Q: A valine on one of the target's helices sits ringed by binder side chains. How does the interface fit together around it? The target is a stress responsive alpha/beta barrel protein from Bacteroidia, possibly one domain of it, and the binder is a 74-residue minibinder.

Target sequence: MIKHIVLFKFKEDLPAAEKKSKSEKIKAELEGLINKVETLRKMEVGININPDEDYDLSLVSEFDNMEGLKAYAVHPDHVKAGAGIREILEKRACVDYEV

Starting binder: MSLLERILEDLIDFLLDWAGKDPEKIYAAFMVILSIRRYAAREVEETGSEGSRQLKRKAERAMNILYRRSGSRQ

In silico complex, binder last:
Amino acid sequence: MIKHIVLFKFKEDLPAAEKKSKSEKIKAELEGLINKVETLRKMEVGININPDEDYDLSLVSEFDNMEGLKAYAVHPDHVKAGAGIREILEKRACVDYEV
Amino acid sequence: MSLLERILEDLIDFLLDWAGKDPEKIYAAFMVILSIRRYAAREVEETGSEGSRQLKRKAERAMNILYRRSGSRQ
């Protein structure tokens, strides 16, 4: 099993109301990939509630193996979701690990 | 190398060229090549043939090319 964990920070100039609406849209879109990406075993997107922390969203996902993760990465619905995120993204951190 | 293995290697080369940078074609190519890799892995386990090992390695390299070509890391 592979855990794929990503943290997203939105651009500082994004208005707070837009951060909130974009967060909710991105959460729904990414979590909806569970029904579209056959290799995606689990998907959870968290919206940060702690104003003292820097990142806005977390993504926690699972795959059977790295091939499944790569199939997710190249999947058209994932690519489309990723393009929308990149428009408003300041930075991203990622870790992939075996469980 | 068997005739089938030669055909599958040529199919991998065709799919890499055919896919270009189109996300729909990249995914389709990736999934076909993954099926070829899984077939080759079973043949390596059952026969241990060098042809099957070569096919498996070629499929794995092609999948990495498509993954990098997609530019997706989310």

A: That valine is target Val74. The binder's second helix meets it with Ile26, Tyr27 and Phe30, and the third with Tyr67 and Ser70, while the binder's tail reaches target His78. Every structure and outcome here is a prediction, with no binding measurement behind it. Each candidate is built from and compared with the reference, meaning the best design so far.

Q: What happens with binder Tyr27 to Ile?

A: The modelled interaction gets much weaker. The tyrosine lies against target Val74, His75 and Pro76, and with isoleucine the binder cannot be placed reliably. A short, branched side chain probably cannot cover that stretch as a broad ring does.

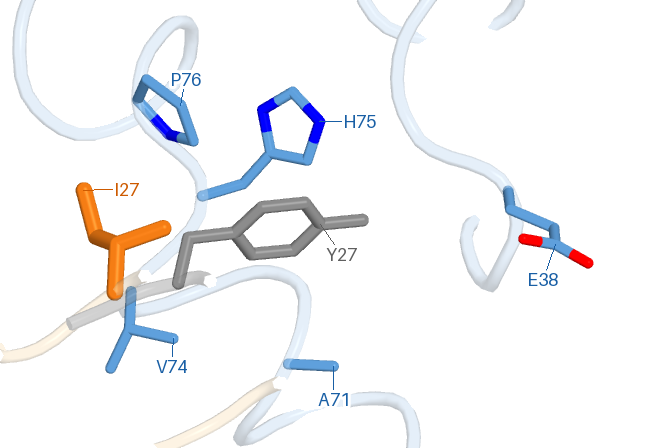
Binder Tyr27 to Ile, with the old side chain gray, the new one orange and target residues, including Val74, His75 and Pro76, blue. Here and below, any dashes link polar atoms that lie close in one sampled model; the description keeps to bonds found in a majority of the models.

Q: And binder Glu5 to Asp with Ser72 to Gly?

A: This candidate scores level with the reference, so neither substitution is kept. Position 5 in the first helix and position 72 in the tail make no lasting target contact before or after.

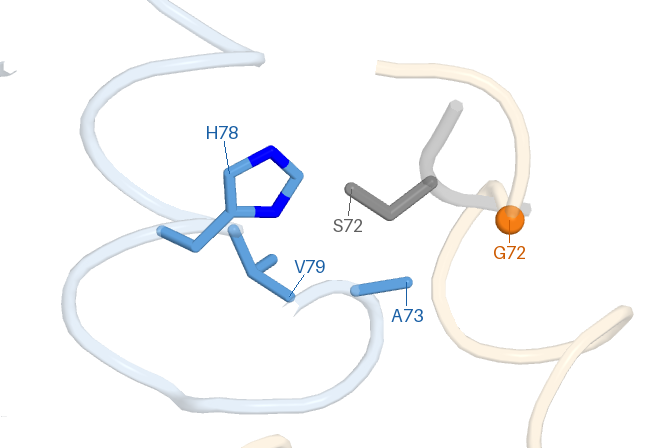
Binder Ser72 to Gly, with target Ala73, His78 and Val79.

Q: What about Ser70 to Asp in the binder's third helix?

A: The prediction hardly moves, and serine stays. It rests against target Val74, whereas aspartate only grazes Ala73, Val74 and Val79, which suggests that this small contact contributes little.

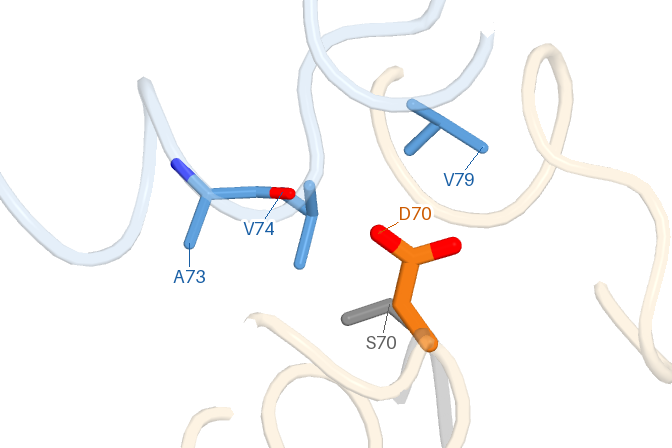
Binder Ser70 to Asp, with target Ala73, Val74 and Val79.

Q: How does binder Arg37 to His fare?

A: It brings a predicted gain and becomes the reference. Arginine, in the second helix, lies against target Glu67 and forms a salt bridge with it. Histidine only brushes that residue, and binder Glu60 now sits near it, acid beside acid. These contacts do not explain the gain, but they show that a design can lose a salt bridge and still score higher.

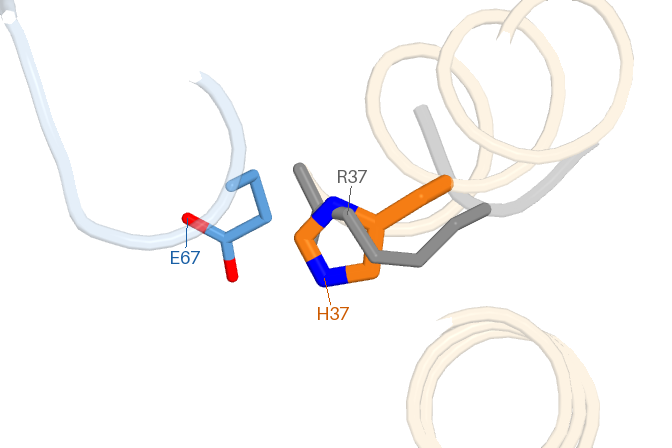
Binder Arg37 to His, with target Glu67.

Q: What does binder Phe30 to Asp do?

A: The predicted loss is large. The phenylalanine ring covers target Lys70, Ala71 and Val74, and the aspartate version has no trustworthy docked position. A small charged group probably both leaves that largely nonpolar surface uncovered and resists burial against it.

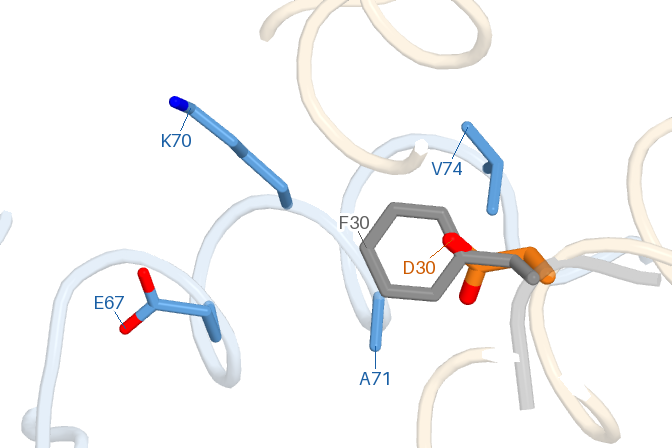
Binder Phe30 to Asp, with target Glu67, Lys70, Ala71 and Val74.

Q: And Gln74 to Glu, at the binder's C-terminus?

A: The modelled interaction gets stronger, and Glu74 is carried forward. In the reference, glutamine touches target Phe8, His78 and Gly82, and its backbone hydrogen-bonds to Tyr72 and His78. Glutamate keeps those bonds, adds one to target His4, and forms a salt bridge with target Arg86. That charge pairing plausibly anchors the tail, although binder Met31 loses touch with target Glu38.

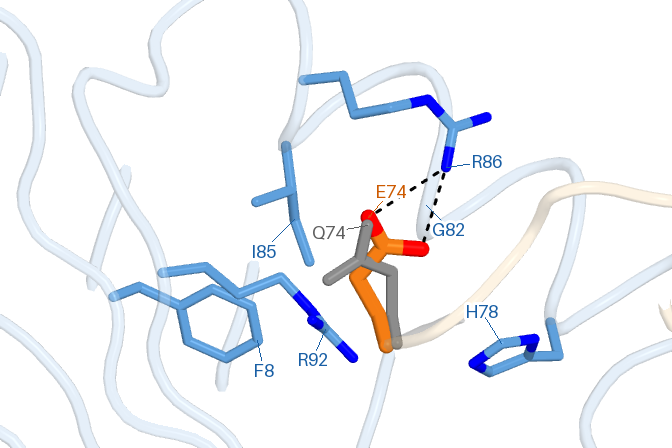
Binder Gln74 to Glu, with target Phe8, His78, Gly82 and Arg86.

Q: Suppose the binder takes His37 to Arg, Lys56 to Leu, Ser72 to Gly and Glu74 to Gln together?

A: That scores far below the reference. Arg37 regains its salt bridge with target Glu67, and position 56 stays out of contact. In the tail, position 72 loses the hydrogen bond to target His78 and the contact with Val79 that serine now makes, and position 74 trades its whole network for a backbone bond to target Arg92. The tail is the likely cause, though no substitution is isolated.

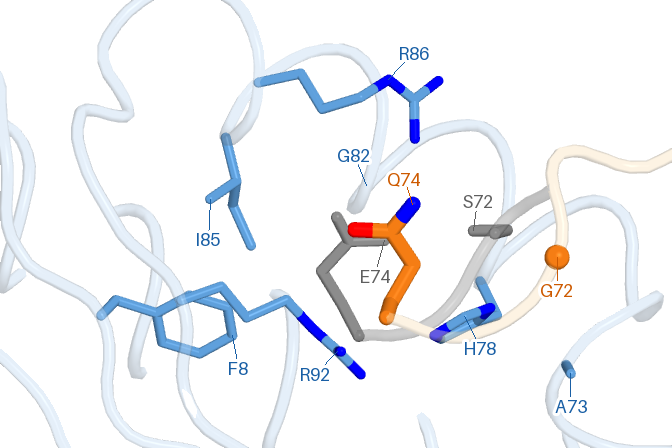
Binder Glu74 to Gln and Ser72 to Gly, with target His78, Arg86 and Arg92.

Q: What comes of binder Lys21 to Asp?

A: There is no appreciable predicted change, and lysine stays. This loop position has no stable contact with the target under either charge.

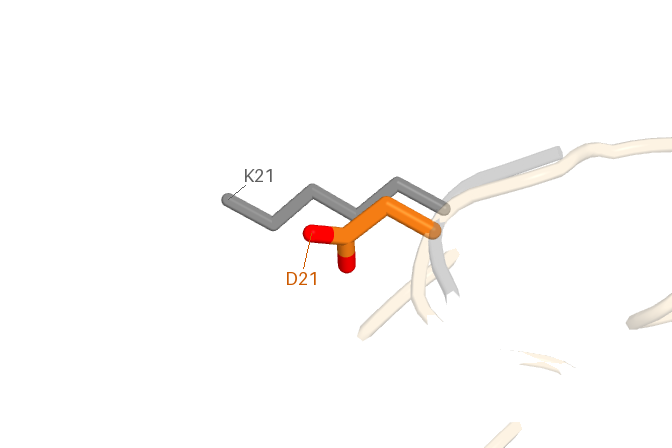
Binder Lys21 to Asp, with no target residue near enough to draw.

Q: How about binder Asp17 to Gly with Glu24 to Leu?

A: The pair scores above the reference and replaces it. Position 17, in the first helix, stays off the target. Position 24, in the second, meets target Pro76 either way, and binder Tyr67 picks up target Leu69. Leucine may suit the nonpolar proline ring, but neither substitution can be credited separately.

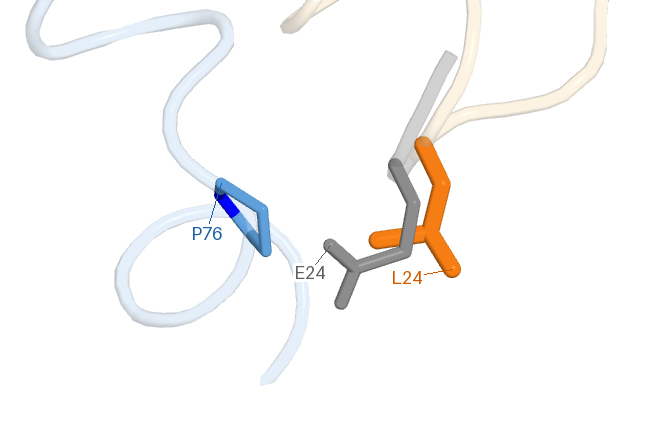
Binder Glu24 to Leu, with target Pro76.

Q: What follows from binder Phe30 to Val, Leu34 to Val, Glu60 to Pro and Arg73 to Gly?

A: A large predicted loss, with no dependable placement of the binder. In the reference, Phe30 covers the patch around target Val74, Leu34 and Glu60 lie by target Glu67, and the Arg73 backbone bonds to target Arg92. Smaller side chains could hollow out the interface and proline could disrupt the third helix, but these effects cannot be separated.

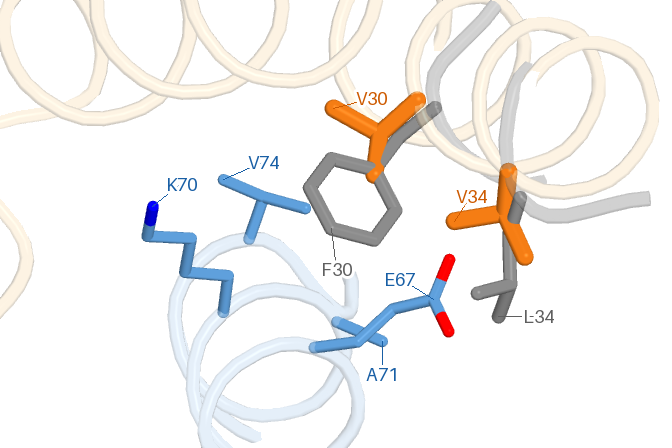
Binder Phe30 to Val and Leu34 to Val, with target Glu67, Lys70, Ala71 and Val74.

Q: And Pro23 to Val, early in the binder's second helix?

A: It scores about even and is not adopted. Proline skims target Val74, while valine settles against Pro76 and Val79. Other contacts shift too: binder Ser72 swaps its hydrogen bond to target His78 for bonds to Ala73 and Arg86, and binder Tyr67 leaves target Leu69. The changes may offset one another.

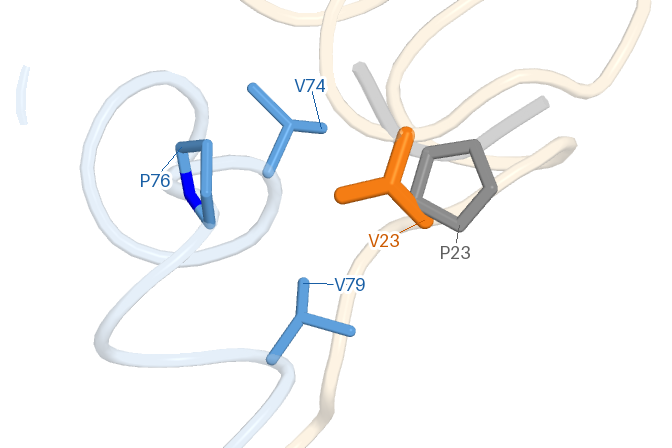
Binder Pro23 to Val, with target Val74, Pro76 and Val79.

Q: What if the binder has just Ser72 to Gly and Glu74 to Gln?

A: The modelled interaction becomes far weaker. Glycine gives up serine's contacts with target His78 and Val79, and glutamine loses the salt bridge to target Arg86 along with the fit against Phe8, Gly82 and Ile85. A more flexible tail without its acidic side chain probably seats poorly.

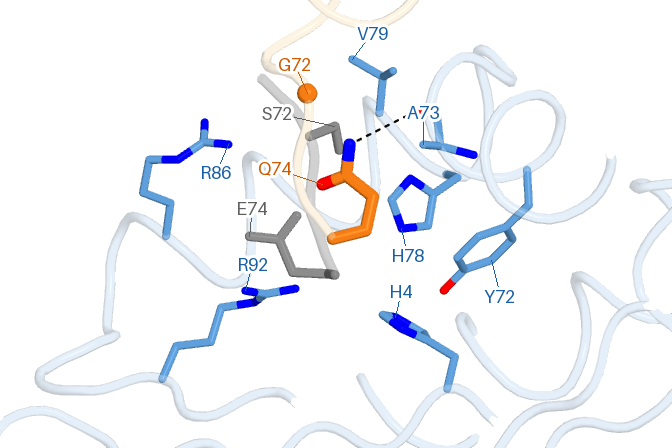
Binder Glu74 to Gln and Ser72 to Gly, with target His4, His78, Val79 and Arg86.

Q: And binder Phe30 to Tyr with Glu74 to Gln?

A: This candidate falls far below the reference. Tyrosine retains the ring's contacts and adds a hydrogen bond to the backbone of target Glu67. Gln74, however, holds only a backbone bond to target Arg92, and binder Ser72 leaves target His78 and Val79. The tail looks responsible for at least part of the loss, and tyrosine's own effect is unresolved.

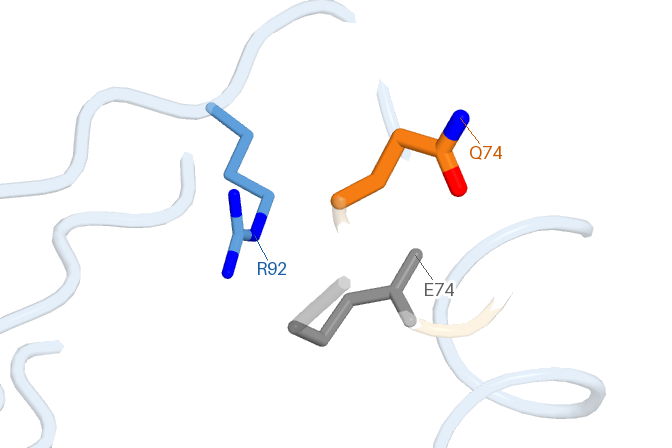
Binder Glu74 to Gln beside target Arg92, with the old binder laid onto the new pose.

Q: What does binder Glu74 to Gln do alone?

A: It gives a predicted loss, though a smaller one than in those combinations. Glutamine keeps the backbone bonds to target His4, Tyr72 and His78 but loses contact with Ile85 and Arg86, including the salt bridge. Since the two side chains are nearly the same size, charge is the likely difference. The comparison also suggests that Gly72 and Tyr30 each add a cost when Gln74 is present.

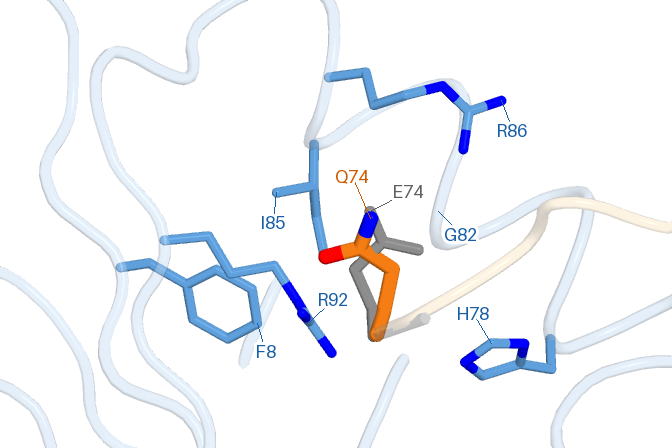
Binder Glu74 to Gln, with target Phe8, His78, Ile85 and Arg86.

Q: How do binder Asp10 to Arg, Pro23 to Val, Leu24 to Glu and Asn64 to Ser work out?

A: Together they make the modelled interaction stronger, and all enter the reference. Val23 reaches target Pro76 and Val79, Glu24 still meets Pro76, and Ser64 preserves asparagine's hydrogen bond to target Lys70. Position 10 remains away from the interface. Valine supplies the new contacts, yet alone it makes no clear difference, so the source of the gain is uncertain.

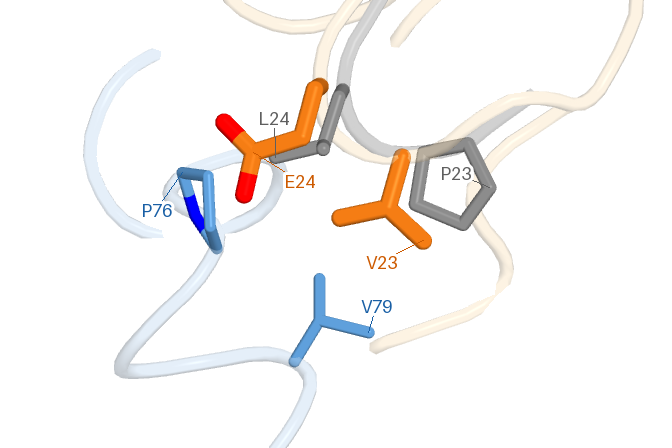
Binder Pro23 to Val and Leu24 to Glu, with target Pro76 and Val79.

Q: What about binder Glu24 to Trp?

A: The modelled interaction is essentially unchanged, so glutamate remains. Tryptophan leans on target Pro76 just as glutamate and leucine do, and its extra bulk finds no further partner.

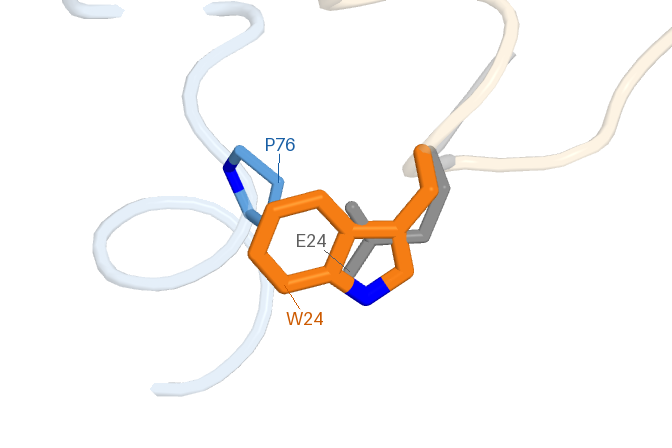
Binder Glu24 to Trp, with target Pro76.

Q: And Tyr67 to Ile in the binder's third helix?

A: A large predicted loss follows. Tyrosine spans target Leu69, Lys70 and Ala73, while isoleucine meets Lys70 and Val74. Binder His37 and Met63 also come off target Glu67, which pairs with binder Arg38 instead. The ring may help set how both helices sit on the target.

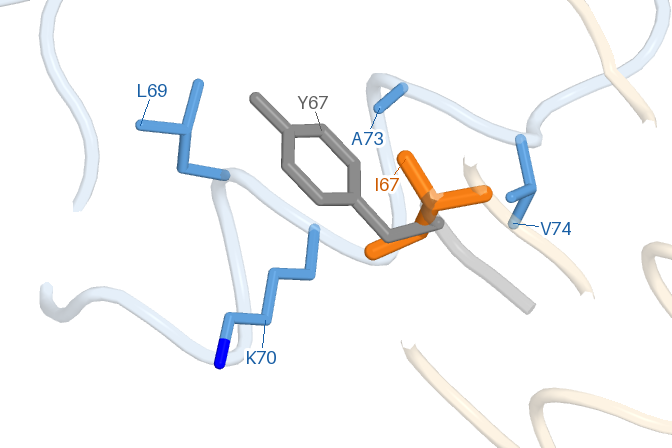
Binder Tyr67 to Ile, with target Leu69, Lys70, Ala73 and Val74.

Q: What happens when binder Tyr27 to Ile comes with Glu60 to Phe?

A: The pair scores far below the reference. Phe60 replaces the like-charge approach to target Glu67 with packing against Met66 and Glu67. Ile27, though, leaves target Val74 and His75 and sits on Pro76 and Val79, where binder Val23 and Glu24 lose their contacts. Given its result alone, Ile27 is the likelier cause.

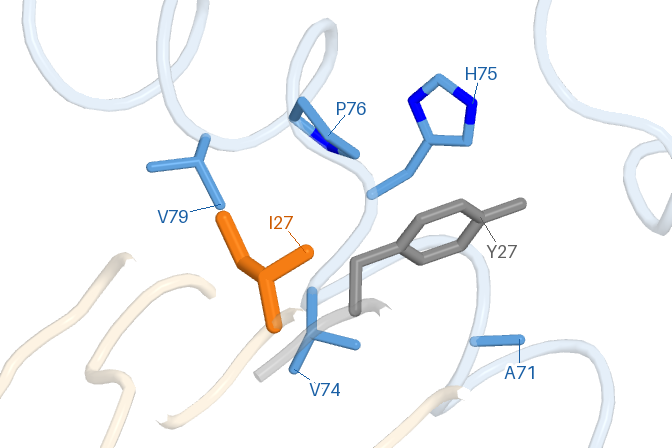
Binder Tyr27 to Ile, with target Val74, His75, Pro76 and Val79.

Q: And binder Val23 to Pro, Ser35 to Ala, Glu43 to Arg and Glu74 to Gln?

A: The modelled interaction is much weaker. Proline gives up target Pro76 and Val79, and glutamine forfeits the salt bridge with target Arg86 despite keeping its backbone bonds. Positions 35 and 43, in the second helix, have no persistent target contact. Gln74 probably accounts for part of the loss, with the rest unassigned.

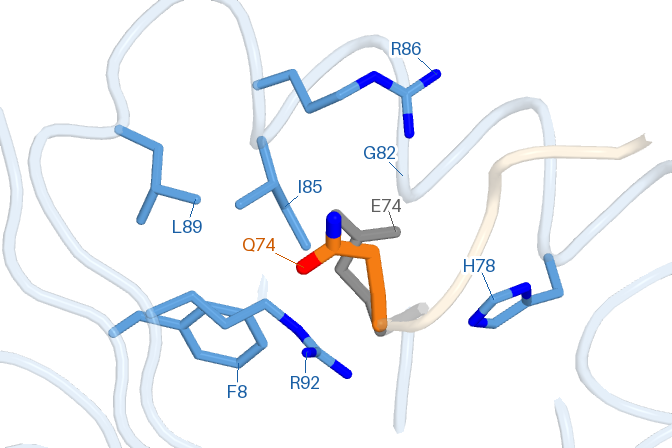
Binder Glu74 to Gln, with target Phe8, His78, Gly82 and Arg86.

Q: Which design comes out best overall?

A: The current reference, which scores far above the start and has a confidently predicted interface. It carries Asp10 to Arg, Asp17 to Gly, Pro23 to Val, Arg37 to His, Asn64 to Ser and Gln74 to Glu.

Final binder: MSLLERILERLIDFLLGWAGKDVEKIYAAFMVILSIHRYAAREVEETGSEGSRQLKRKAERAMSILYRRSGSRE

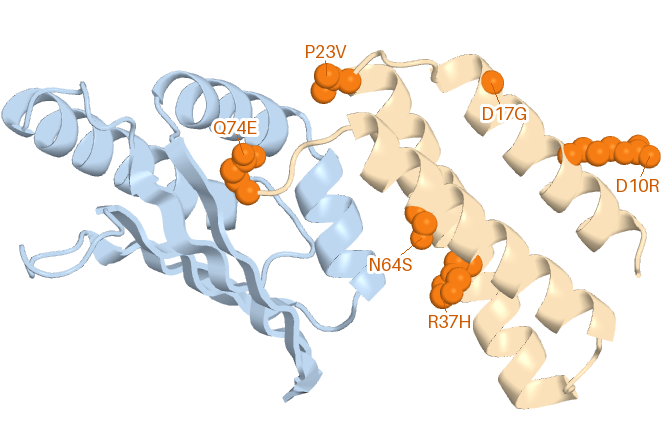
The whole final complex, with the target pale blue, the binder pale orange and side chains that differ from the start as orange spheres.

Q: What does this target want from a binder?

A: The predictions favor aromatic rings at binder positions 27, 30 and 67, spread over the target surface from Leu69 to Pro76. They also favor a terminal glutamate at binder position 74, paired with target Arg86 while its backbone bonds to target His4 and Tyr72. Once the tail sits there, binder Ser72 appears to support it through target His78 and Val79.

At binder position 37, histidine is preferred to arginine. Binder Val23 against target Pro76 and Val79, and Ser64 bonded to target Lys70, fit the best design without proven individual benefit, while binder position 24 accepts quite different side chains.

The predictions argue against isoleucine at binder position 27 or 67, aspartate at 30, and a neutral glutamine at 74, especially alongside glycine at 72 or tyrosine at 30.